# A nanobody against the RCK domain of NhaP2

The surface covered by this nanobody was made largely of strands and the loop between them, with hydrophobic side chains lying among acidic ones and a helix alongside. It belonged to the RCK C-terminal domain of NhaP2, a K(+)/H(+) antiporter from Shewanella sp.

Target sequence: SGVEIYPSSEWEVFVYRLSENKWCIGEPLKRLSMPDGTRIAAVFRHNTLLHPSGSTCLEAGDILCVLGQEKSLEALSNLFSQ

Starting nanobody: EVQLLESGGGLVQPGGSLRLSCAASGFIFSNDVLSWVRQAPGKGPEWVSGIRVSTGSRYYADSVQGRFTISRDNSKNTLYLQMNSLRAEDTAVYYCARTLLVRVEGRAYFVSSDSRGQGTLVTVSS

Structure prediction before any mutation:
Amino acid sequence: SGVEIYPSSEWEVFVYRLSENKWCIGEPLKRLSMPDGTRIAAVFRHNTLLHPSGSTCLEAGDILCVLGQEKSLEALSNLFSQ
Amino acid sequence: EVQLLESGGGLVQPGGSLRLSCAASGFIFSNDVLSWVRQAPGKGPEWVSGIRVSTGSRYYADSVQGRFTISRDNSKNTLYLQMNSLRAEDTAVYYCARTLLVRVEGRAYFVSSDSRGQGTLVTVSS
């Protein structure tokens, strides 16, 4: 055949730049109430990729990369944009 | 590896219509958004429209919303762009591309790292 479709779970990439007045600042990742079907894939700090763990605390200036579903947009924005 | 071959471009008067085709072969992930991207002379590339392989969800740039229709024929592995009510500013080389949807602070971006082919030239001129 001319085309091979590779199956995958339906997912999207969400990126948030954290500012100092967000409620998630200072919270360890394990204490965040992540919406179902989402996960933090990467945290960048000072242009360096962190190895995130449940004890990693978010800081102002972090760039957060999240995998989720299209339906996850509102919940993720409530969590990381406010 | 994916191979995408564009066709269907040509010269058309303002207000006219044209249908572009993109024959696909190789690897496409179900999460990919197959997209049309255009580049006018002396300008940077501009994403135009996309269709998600897994769901058939269709996406359009504001500049073409209501005038262009994206579709896909799974049996022929072909992507189409029906362009109606064409304007001079639609003049560009049109490429099809495998893209990934990334939402940055809620705003959708369609990104690709694949090399572009030759594309197909659309000229809208009176």

All structures and binding effects here were predicted by computer, not measured in a laboratory. Residues are numbered sequentially along each chain, not by an antibody scheme.

At the start, the binder's CDR1 made backbone hydrogen bonds to target Gly2, Glu4 and Tyr6, and CDR3 did likewise with target Val13 and Val15. From CDR2, Arg52 formed a salt bridge with target Glu12. Each candidate carried substitutions in the best binder so far, called the reference, and only improvements were kept.

## Lysine in place of Phe27, threonine in place of Val102

Lysine at 27 with threonine at 102 was predicted to be highly damaging. In the reference, Phe27 of CDR1 lay against target Glu4 and Tyr6, and Val102 of CDR3 against target Val13. Both substitutions made a packing side chain more polar, but the candidate could not be placed reliably, leaving its contacts unknown.

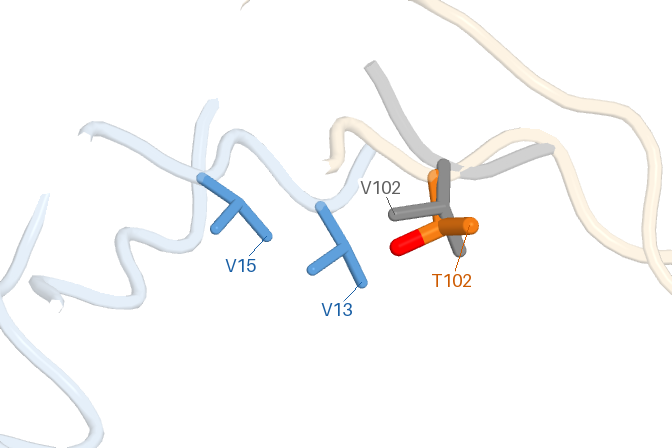
Threonine in place of Val102, laid onto the reference pose, with the old side chain gray, the new one orange, and target Val13 and Val15 blue. In every panel, a dashed line is a polar contact in that particular model; the text follows the consensus of the predictions, so the two can differ.

## Threonine in place of Val102

On its own, threonine at 102 gave a large predicted loss, again without a dependable binding position. Threonine has nearly valine's shape but trades a methyl for a hydroxyl, so the spot beside target Val13 probably disfavored polarity. This substitution could have accounted for the previous result, leaving the lysine's effect open.

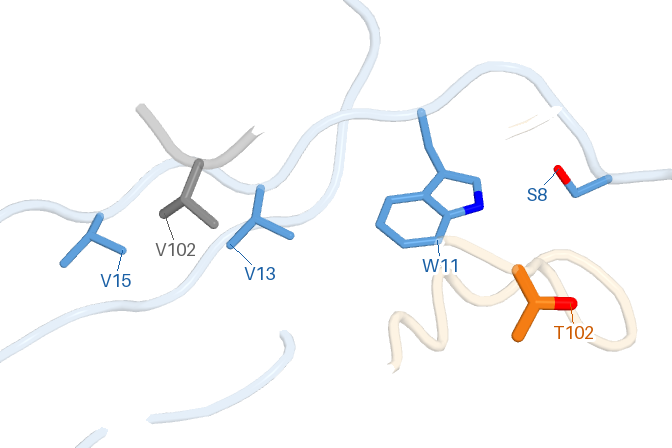
Threonine in place of Val102, laid onto the reference pose near target Ser8, Trp11, Val13 and Val15.

## Arginine in place of Ser57, aspartate in place of Glu105

Arginine at 57 and aspartate at 105 were together predicted to be beneficial. Ser57 in CDR2 had lacked a steady partner, whereas arginine reached target Glu70 and formed a salt bridge. In CDR3, the shorter aspartate gave up packing against target Tyr16, kept the hydrogen bonds to the backbone of Val15 and Arg17, and gained a salt bridge with Arg17. Either new charge pair may have helped, and both substitutions entered the reference.

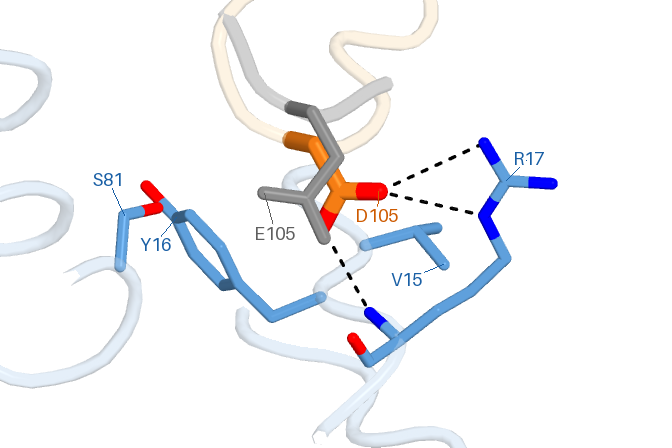
Aspartate in place of Glu105, with target Val15, Tyr16, Arg17 and Ser81.

## Leucine in place of Arg52, glutamate in place of Arg103

With leucine at 52 and glutamate at 103, the nanobody was expected to be a far weaker binder. No convincing complex emerged. Leucine could not replace Arg52's salt bridge to target Glu12. At 103, where arginine had rested on target Phe14 and Leu73, glutamate may also have been repelled by nearby target Glu70.

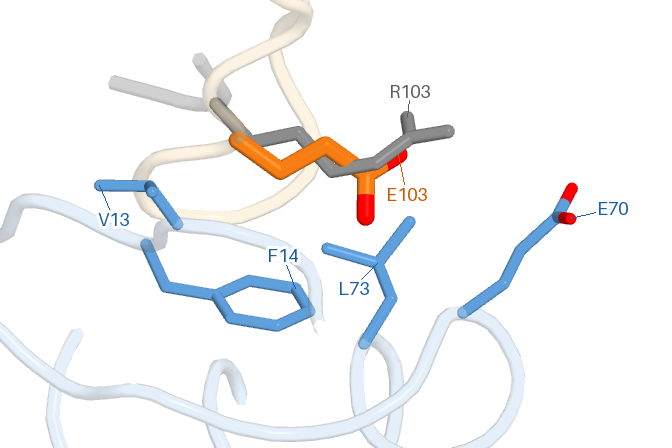
Glutamate in place of Arg103, laid onto the reference pose near target Val13, Phe14, Glu70 and Leu73.

## Threonine in place of Ser30

Threonine at 30 was predicted to be neutral. It preserved this CDR1 position's hydrogen bonds to target Tyr6 and Ser8, added another to the Tyr6 backbone, and touched Ile5 and Pro7. Binder Asn31 also gained contact with target Trp11. The extra contacts brought no evident advantage, so serine stayed.

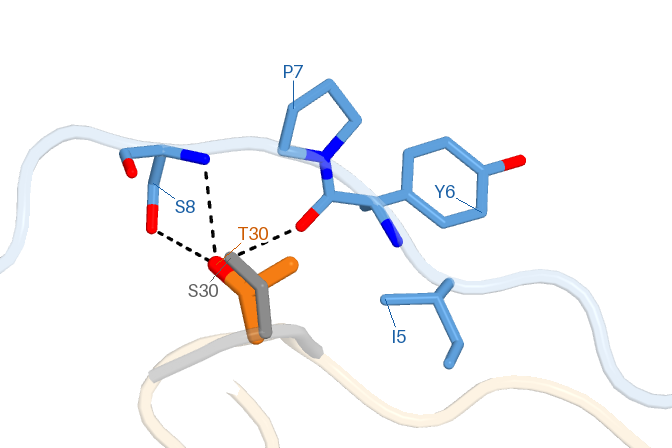
Threonine in place of Ser30, with target Ile5, Tyr6, Pro7 and Ser8.

## Glycine in place of Ser54, tyrosine in place of Arg103

Glycine at 54 with tyrosine at 103 was predicted to stabilize the complex. Position 54 in CDR2 had no lasting target contact before or after. Tyrosine retained the backbone bonds to target Val13 and Val15 and the packing against Phe14 and Leu73, while adding contact with Glu12 and Glu70 and a hydrogen bond to Glu70. Binder Asn31 also met target Trp11.

A ring tipped with a hydroxyl plausibly suited this partly hydrophobic, partly acidic patch, although glycine's share was not isolated. Both were carried forward.

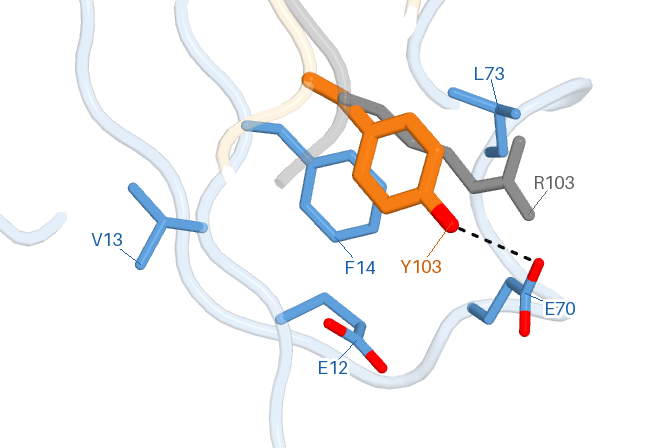
Tyrosine in place of Arg103, with target Glu12, Val13, Phe14, Glu70 and Leu73.

## Tyrosine in place of Thr55, asparagine in place of Tyr59

A large predicted loss followed from tyrosine at 55 and asparagine at 59. In the reference's CDR2, Thr55 only grazed target Glu10 and Tyr59 had no steady partner. The candidate had no reliable placement, and the contacts did not explain why.

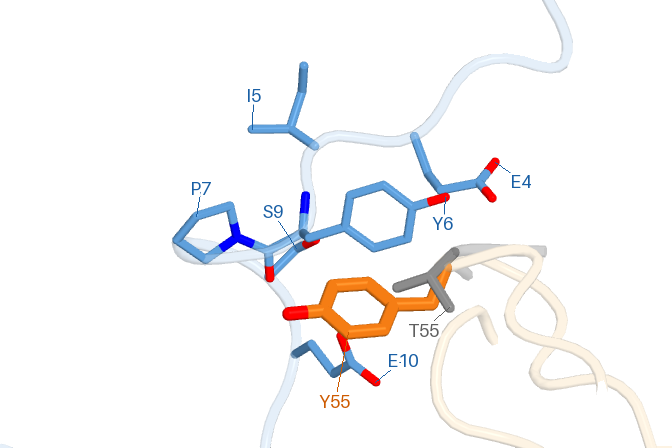
Tyrosine in place of Thr55, laid onto the reference pose near target residues including Ile5, Pro7 and Glu10.

## Aspartate in place of Val102, valine in place of Tyr103

Aspartate at 102 and valine at 103 were predicted to be severely deleterious. The bound arrangement was uncertain, but the old contacts suggested two costs: a charge beside hydrophobic target Val13, and removal of the ring that spanned target Phe14, Glu70 and Leu73.

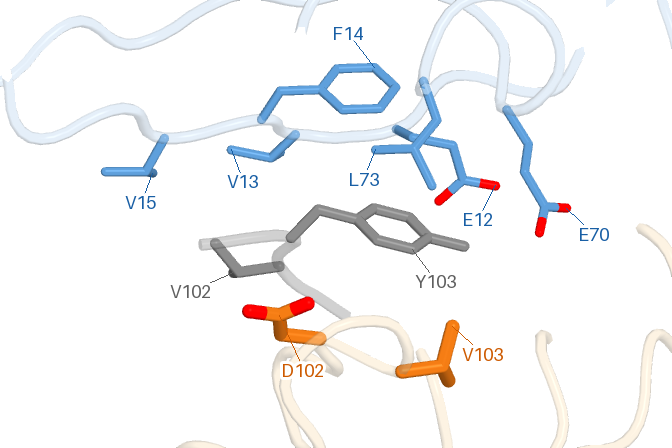
Aspartate in place of Val102 and valine in place of Tyr103, laid onto the reference pose near target Val13, Phe14, Val15, Glu70 and Leu73.

## Tryptophan in place of Tyr103

Tryptophan at 103 was predicted to be tolerated, with no clear gain. It kept the backbone bonds and still covered target Phe14, Glu70 and Leu73, but lost the Glu12 contact and the hydrogen bond to Glu70. Elsewhere, binder Tyr59 picked up a hydrogen bond to that glutamate, and binder Asn31 left target Trp11. Another large aromatic could apparently serve, but tyrosine remained in the reference.

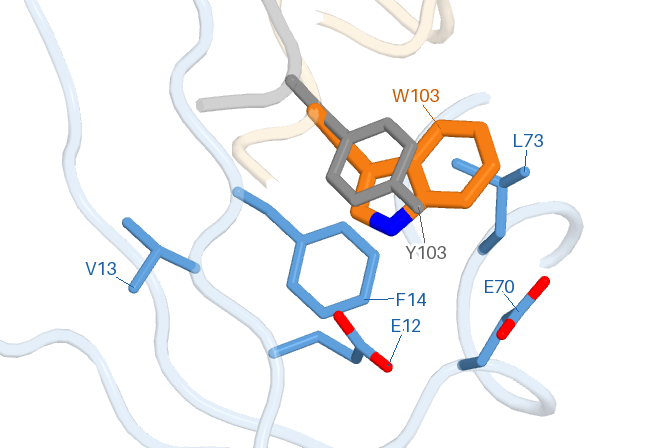
Tryptophan in place of Tyr103, with target Glu12, Val13, Phe14, Glu70 and Leu73.

## Asparagine in place of Arg52

Asparagine at 52 was predicted to destabilize the complex. Short and uncharged, it lost the salt bridge with target Glu12 and found no steady replacement. As a lone substitution, it gave the clearest evidence that this charge pair mattered.

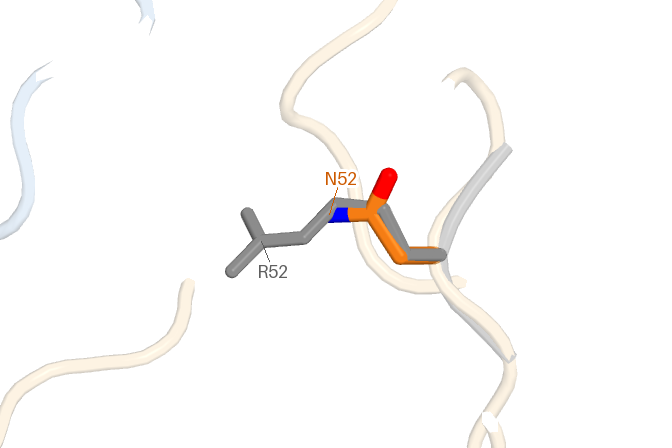
Asparagine in place of Arg52, with the old binder laid onto the new pose and no target residue close enough to draw.

## Alanine in place of Tyr103, phenylalanine in place of Asp105

The candidate with alanine at 103 and phenylalanine at 105 was expected to be a much weaker binder. Its position on the target was unresolved. Alanine presumably gave up most of tyrosine's packing, while phenylalanine had no charge to offer target Arg17.

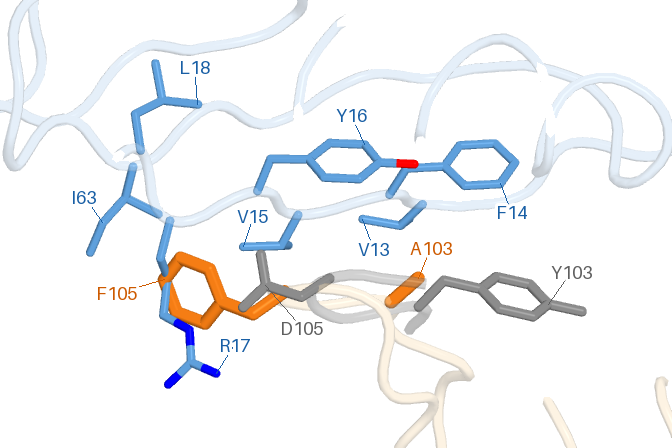
Alanine in place of Tyr103 and phenylalanine in place of Asp105, laid onto the reference pose near target Val13 through Leu18 and Ile63.

## Arginine in place of Thr55, isoleucine in place of Tyr103

Combining arginine at 55 with isoleucine at 103 was predicted to be very damaging, and yielded no trustworthy complex. Isoleucine offered neither tyrosine's flat face nor its hydroxyl for target Glu70. Yet the replacement of Thr55, which had only brushed target Glu10, could also have contributed.

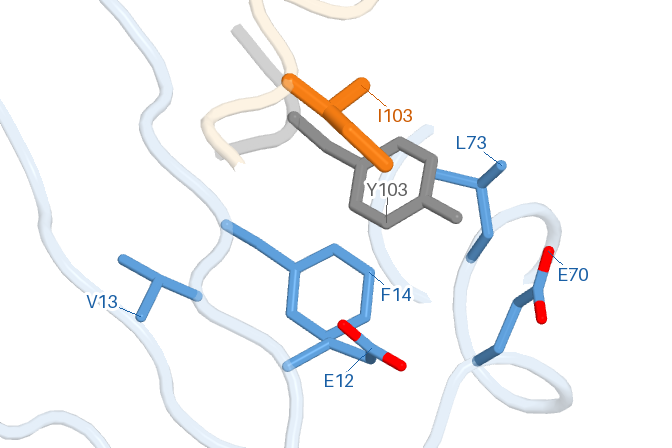
Isoleucine in place of Tyr103, laid onto the reference pose near target Glu12, Val13, Phe14, Glu70 and Leu73.

## Histidine in place of Gly56, glutamate in place of Val102

Histidine at 56 with glutamate at 102 produced a steep predicted loss. Gly56 in CDR2 had made no steady contact, Val102 had leaned on target Val13, and the new contacts could not be determined. Polarity at 102 was again a plausible cause, though replacing glycine might also have strained its loop.

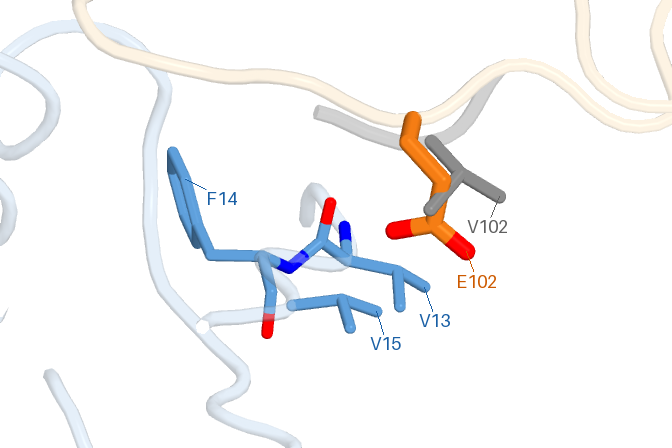
Glutamate in place of Val102, laid onto the reference pose near target Val13, Phe14 and Val15.

## Valine in place of Thr55, threonine in place of Asp105

Valine at 55 and threonine at 105 were predicted to destabilize the complex greatly, leaving its geometry in doubt. Neutral threonine could not keep the salt bridge to target Arg17, and valine removed a hydroxyl near target Glu10. Their effects could not be separated.

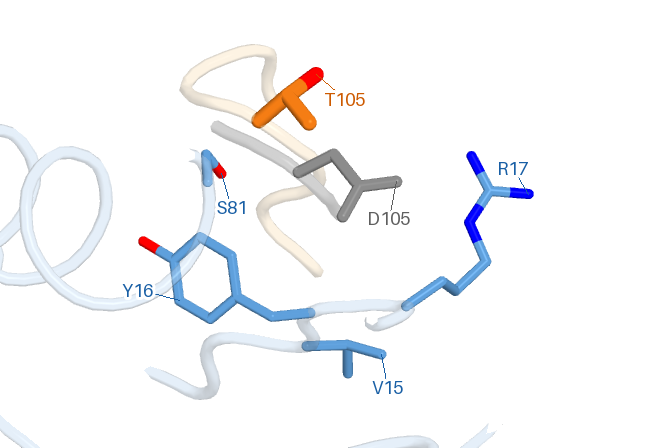
Threonine in place of Asp105, laid onto the reference pose near target Val15, Tyr16, Arg17 and Ser81.

## Glutamate in place of Tyr59, phenylalanine in place of Tyr103

Glutamate at 59 with phenylalanine at 103 was predicted to be strongly deleterious. No reliable binding mode was found. Phenylalanine lacked the hydroxyl that bonded to target Glu70, but tryptophan had lost that bond without penalty. In that case binder Tyr59, otherwise without a steady partner, had bonded to Glu70 instead. Glutamate may have replaced that fallback with repulsion.

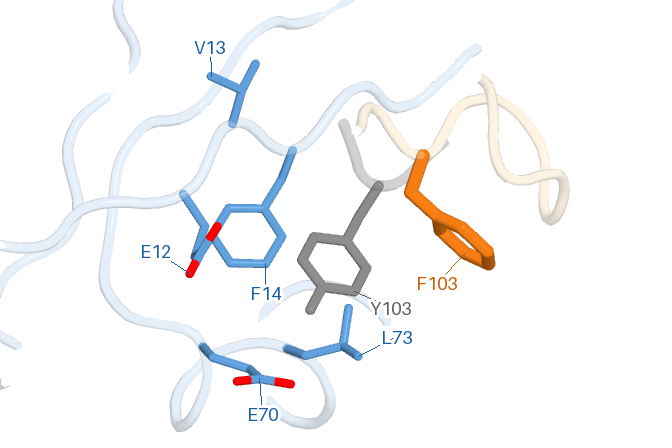
Phenylalanine in place of Tyr103, laid onto the reference pose near target Glu12, Val13, Phe14, Glu70 and Leu73.

## Leucine in place of Arg52, valine in place of Thr55

Leucine at 52 plus valine at 55 gave a large predicted loss and no credible placement. Removing the salt bridge to target Glu12 probably contributed. Thr55 made only marginal contact with target Glu10, yet every candidate altering it had fared badly, always alongside another substitution.

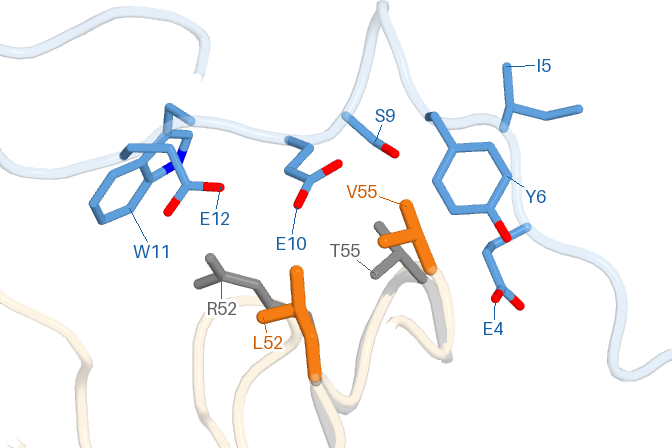
Leucine in place of Arg52 and valine in place of Thr55, laid onto the reference pose near target residues including Glu10, Trp11 and Glu12.

## Phenylalanine in place of Leu100

Phenylalanine at 100 was predicted to be advantageous. By this stage Leu100 in CDR3 had no steady target contact, whereas the larger ring reached target Val13. Binder Phe29 also gained contact with target Ser8, while binder Asn31 lost its hydrogen bond and packing with target Trp11, and binder Val102 no longer touched Val13. The ring may have covered that hydrophobic side chain better, and this candidate became the reference.

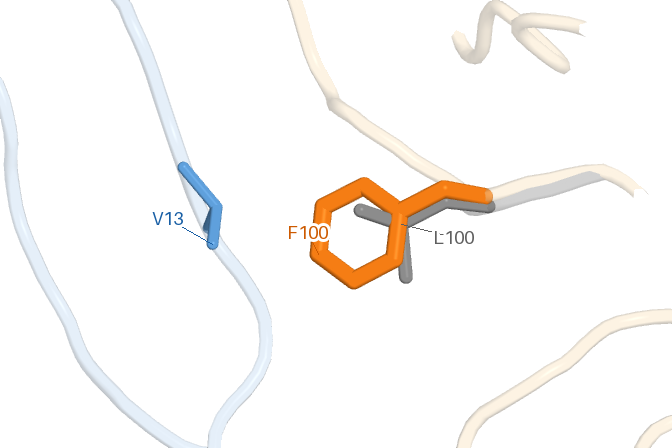
Phenylalanine in place of Leu100 beside target Val13, with the old binder laid onto the new pose.

## Lysine in place of Ile28, tyrosine in place of Arg57

Lysine at 28 with tyrosine at 57 was expected to make a weaker binder. Ile28 had nestled against target Val3 and Ile5 and made backbone bonds to Glu4 and Tyr6, while Arg57 had paired with target Glu70. Neither replacement held a steady contact. Binder Gly26 also lost its backbone bonds, and binder Phe27 its contact with target Glu4, suggesting that part of CDR1 had peeled away.

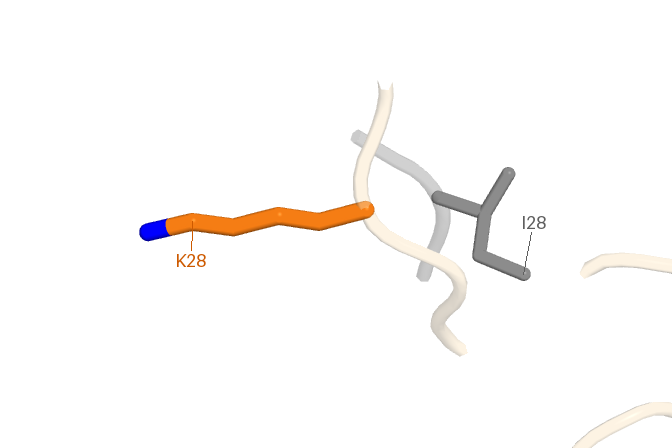
Lysine in place of Ile28, with the old binder laid onto the new pose and no target residue close enough to draw.

## The final design and what the predictions favored

The best design carried Gly54, Arg57, Phe100, Tyr103 and Asp105. It was expected to be a far stronger binder than the starting nanobody, though its interface was predicted with only moderate confidence.

Final sequence: EVQLLESGGGLVQPGGSLRLSCAASGFIFSNDVLSWVRQAPGKGPEWVSGIRVGTGRRYYADSVQGRFTISRDNSKNTLYLQMNSLRAEDTAVYYCARTFLVYVDGRAYFVSSDSRGQGTLVTVSS

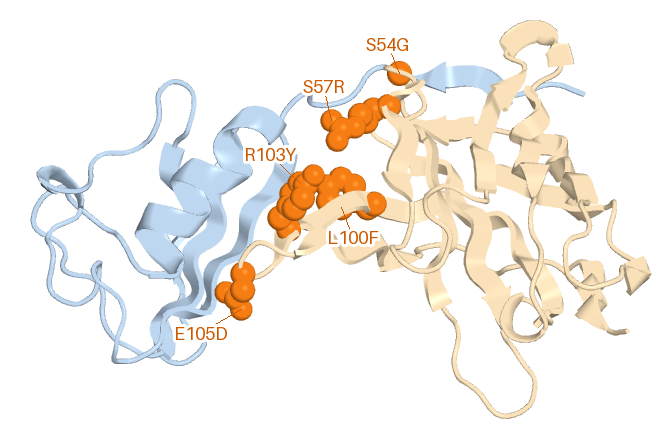
The whole final complex, with the target pale blue, the binder pale orange, and side chains that differ from the start as orange spheres.

The predictions favored a binder that paired its backbone with the target's strands through both CDR1 and CDR3. Hydrophobic side chains supported that pairing, with Ile28 against target Val3 and Ile5 and Phe100 against target Val13. Position 103 did best with a large aromatic, tyrosine or tryptophan, over target Phe14, Glu70 and Leu73, while position 30 accepted serine or threonine. Around these, the favored designs matched charges: binder Arg52 with target Glu12, binder Arg57 with target Glu70, and binder Asp105 with target Arg17.

The predictions argued most directly against polarity at 102 and the loss of Arg52. On the less certain evidence of paired substitutions, they also disfavored small, aliphatic or acidic residues at 103, uncharged ones at 105, lysine at 28, and replacement of Thr55 or Tyr59.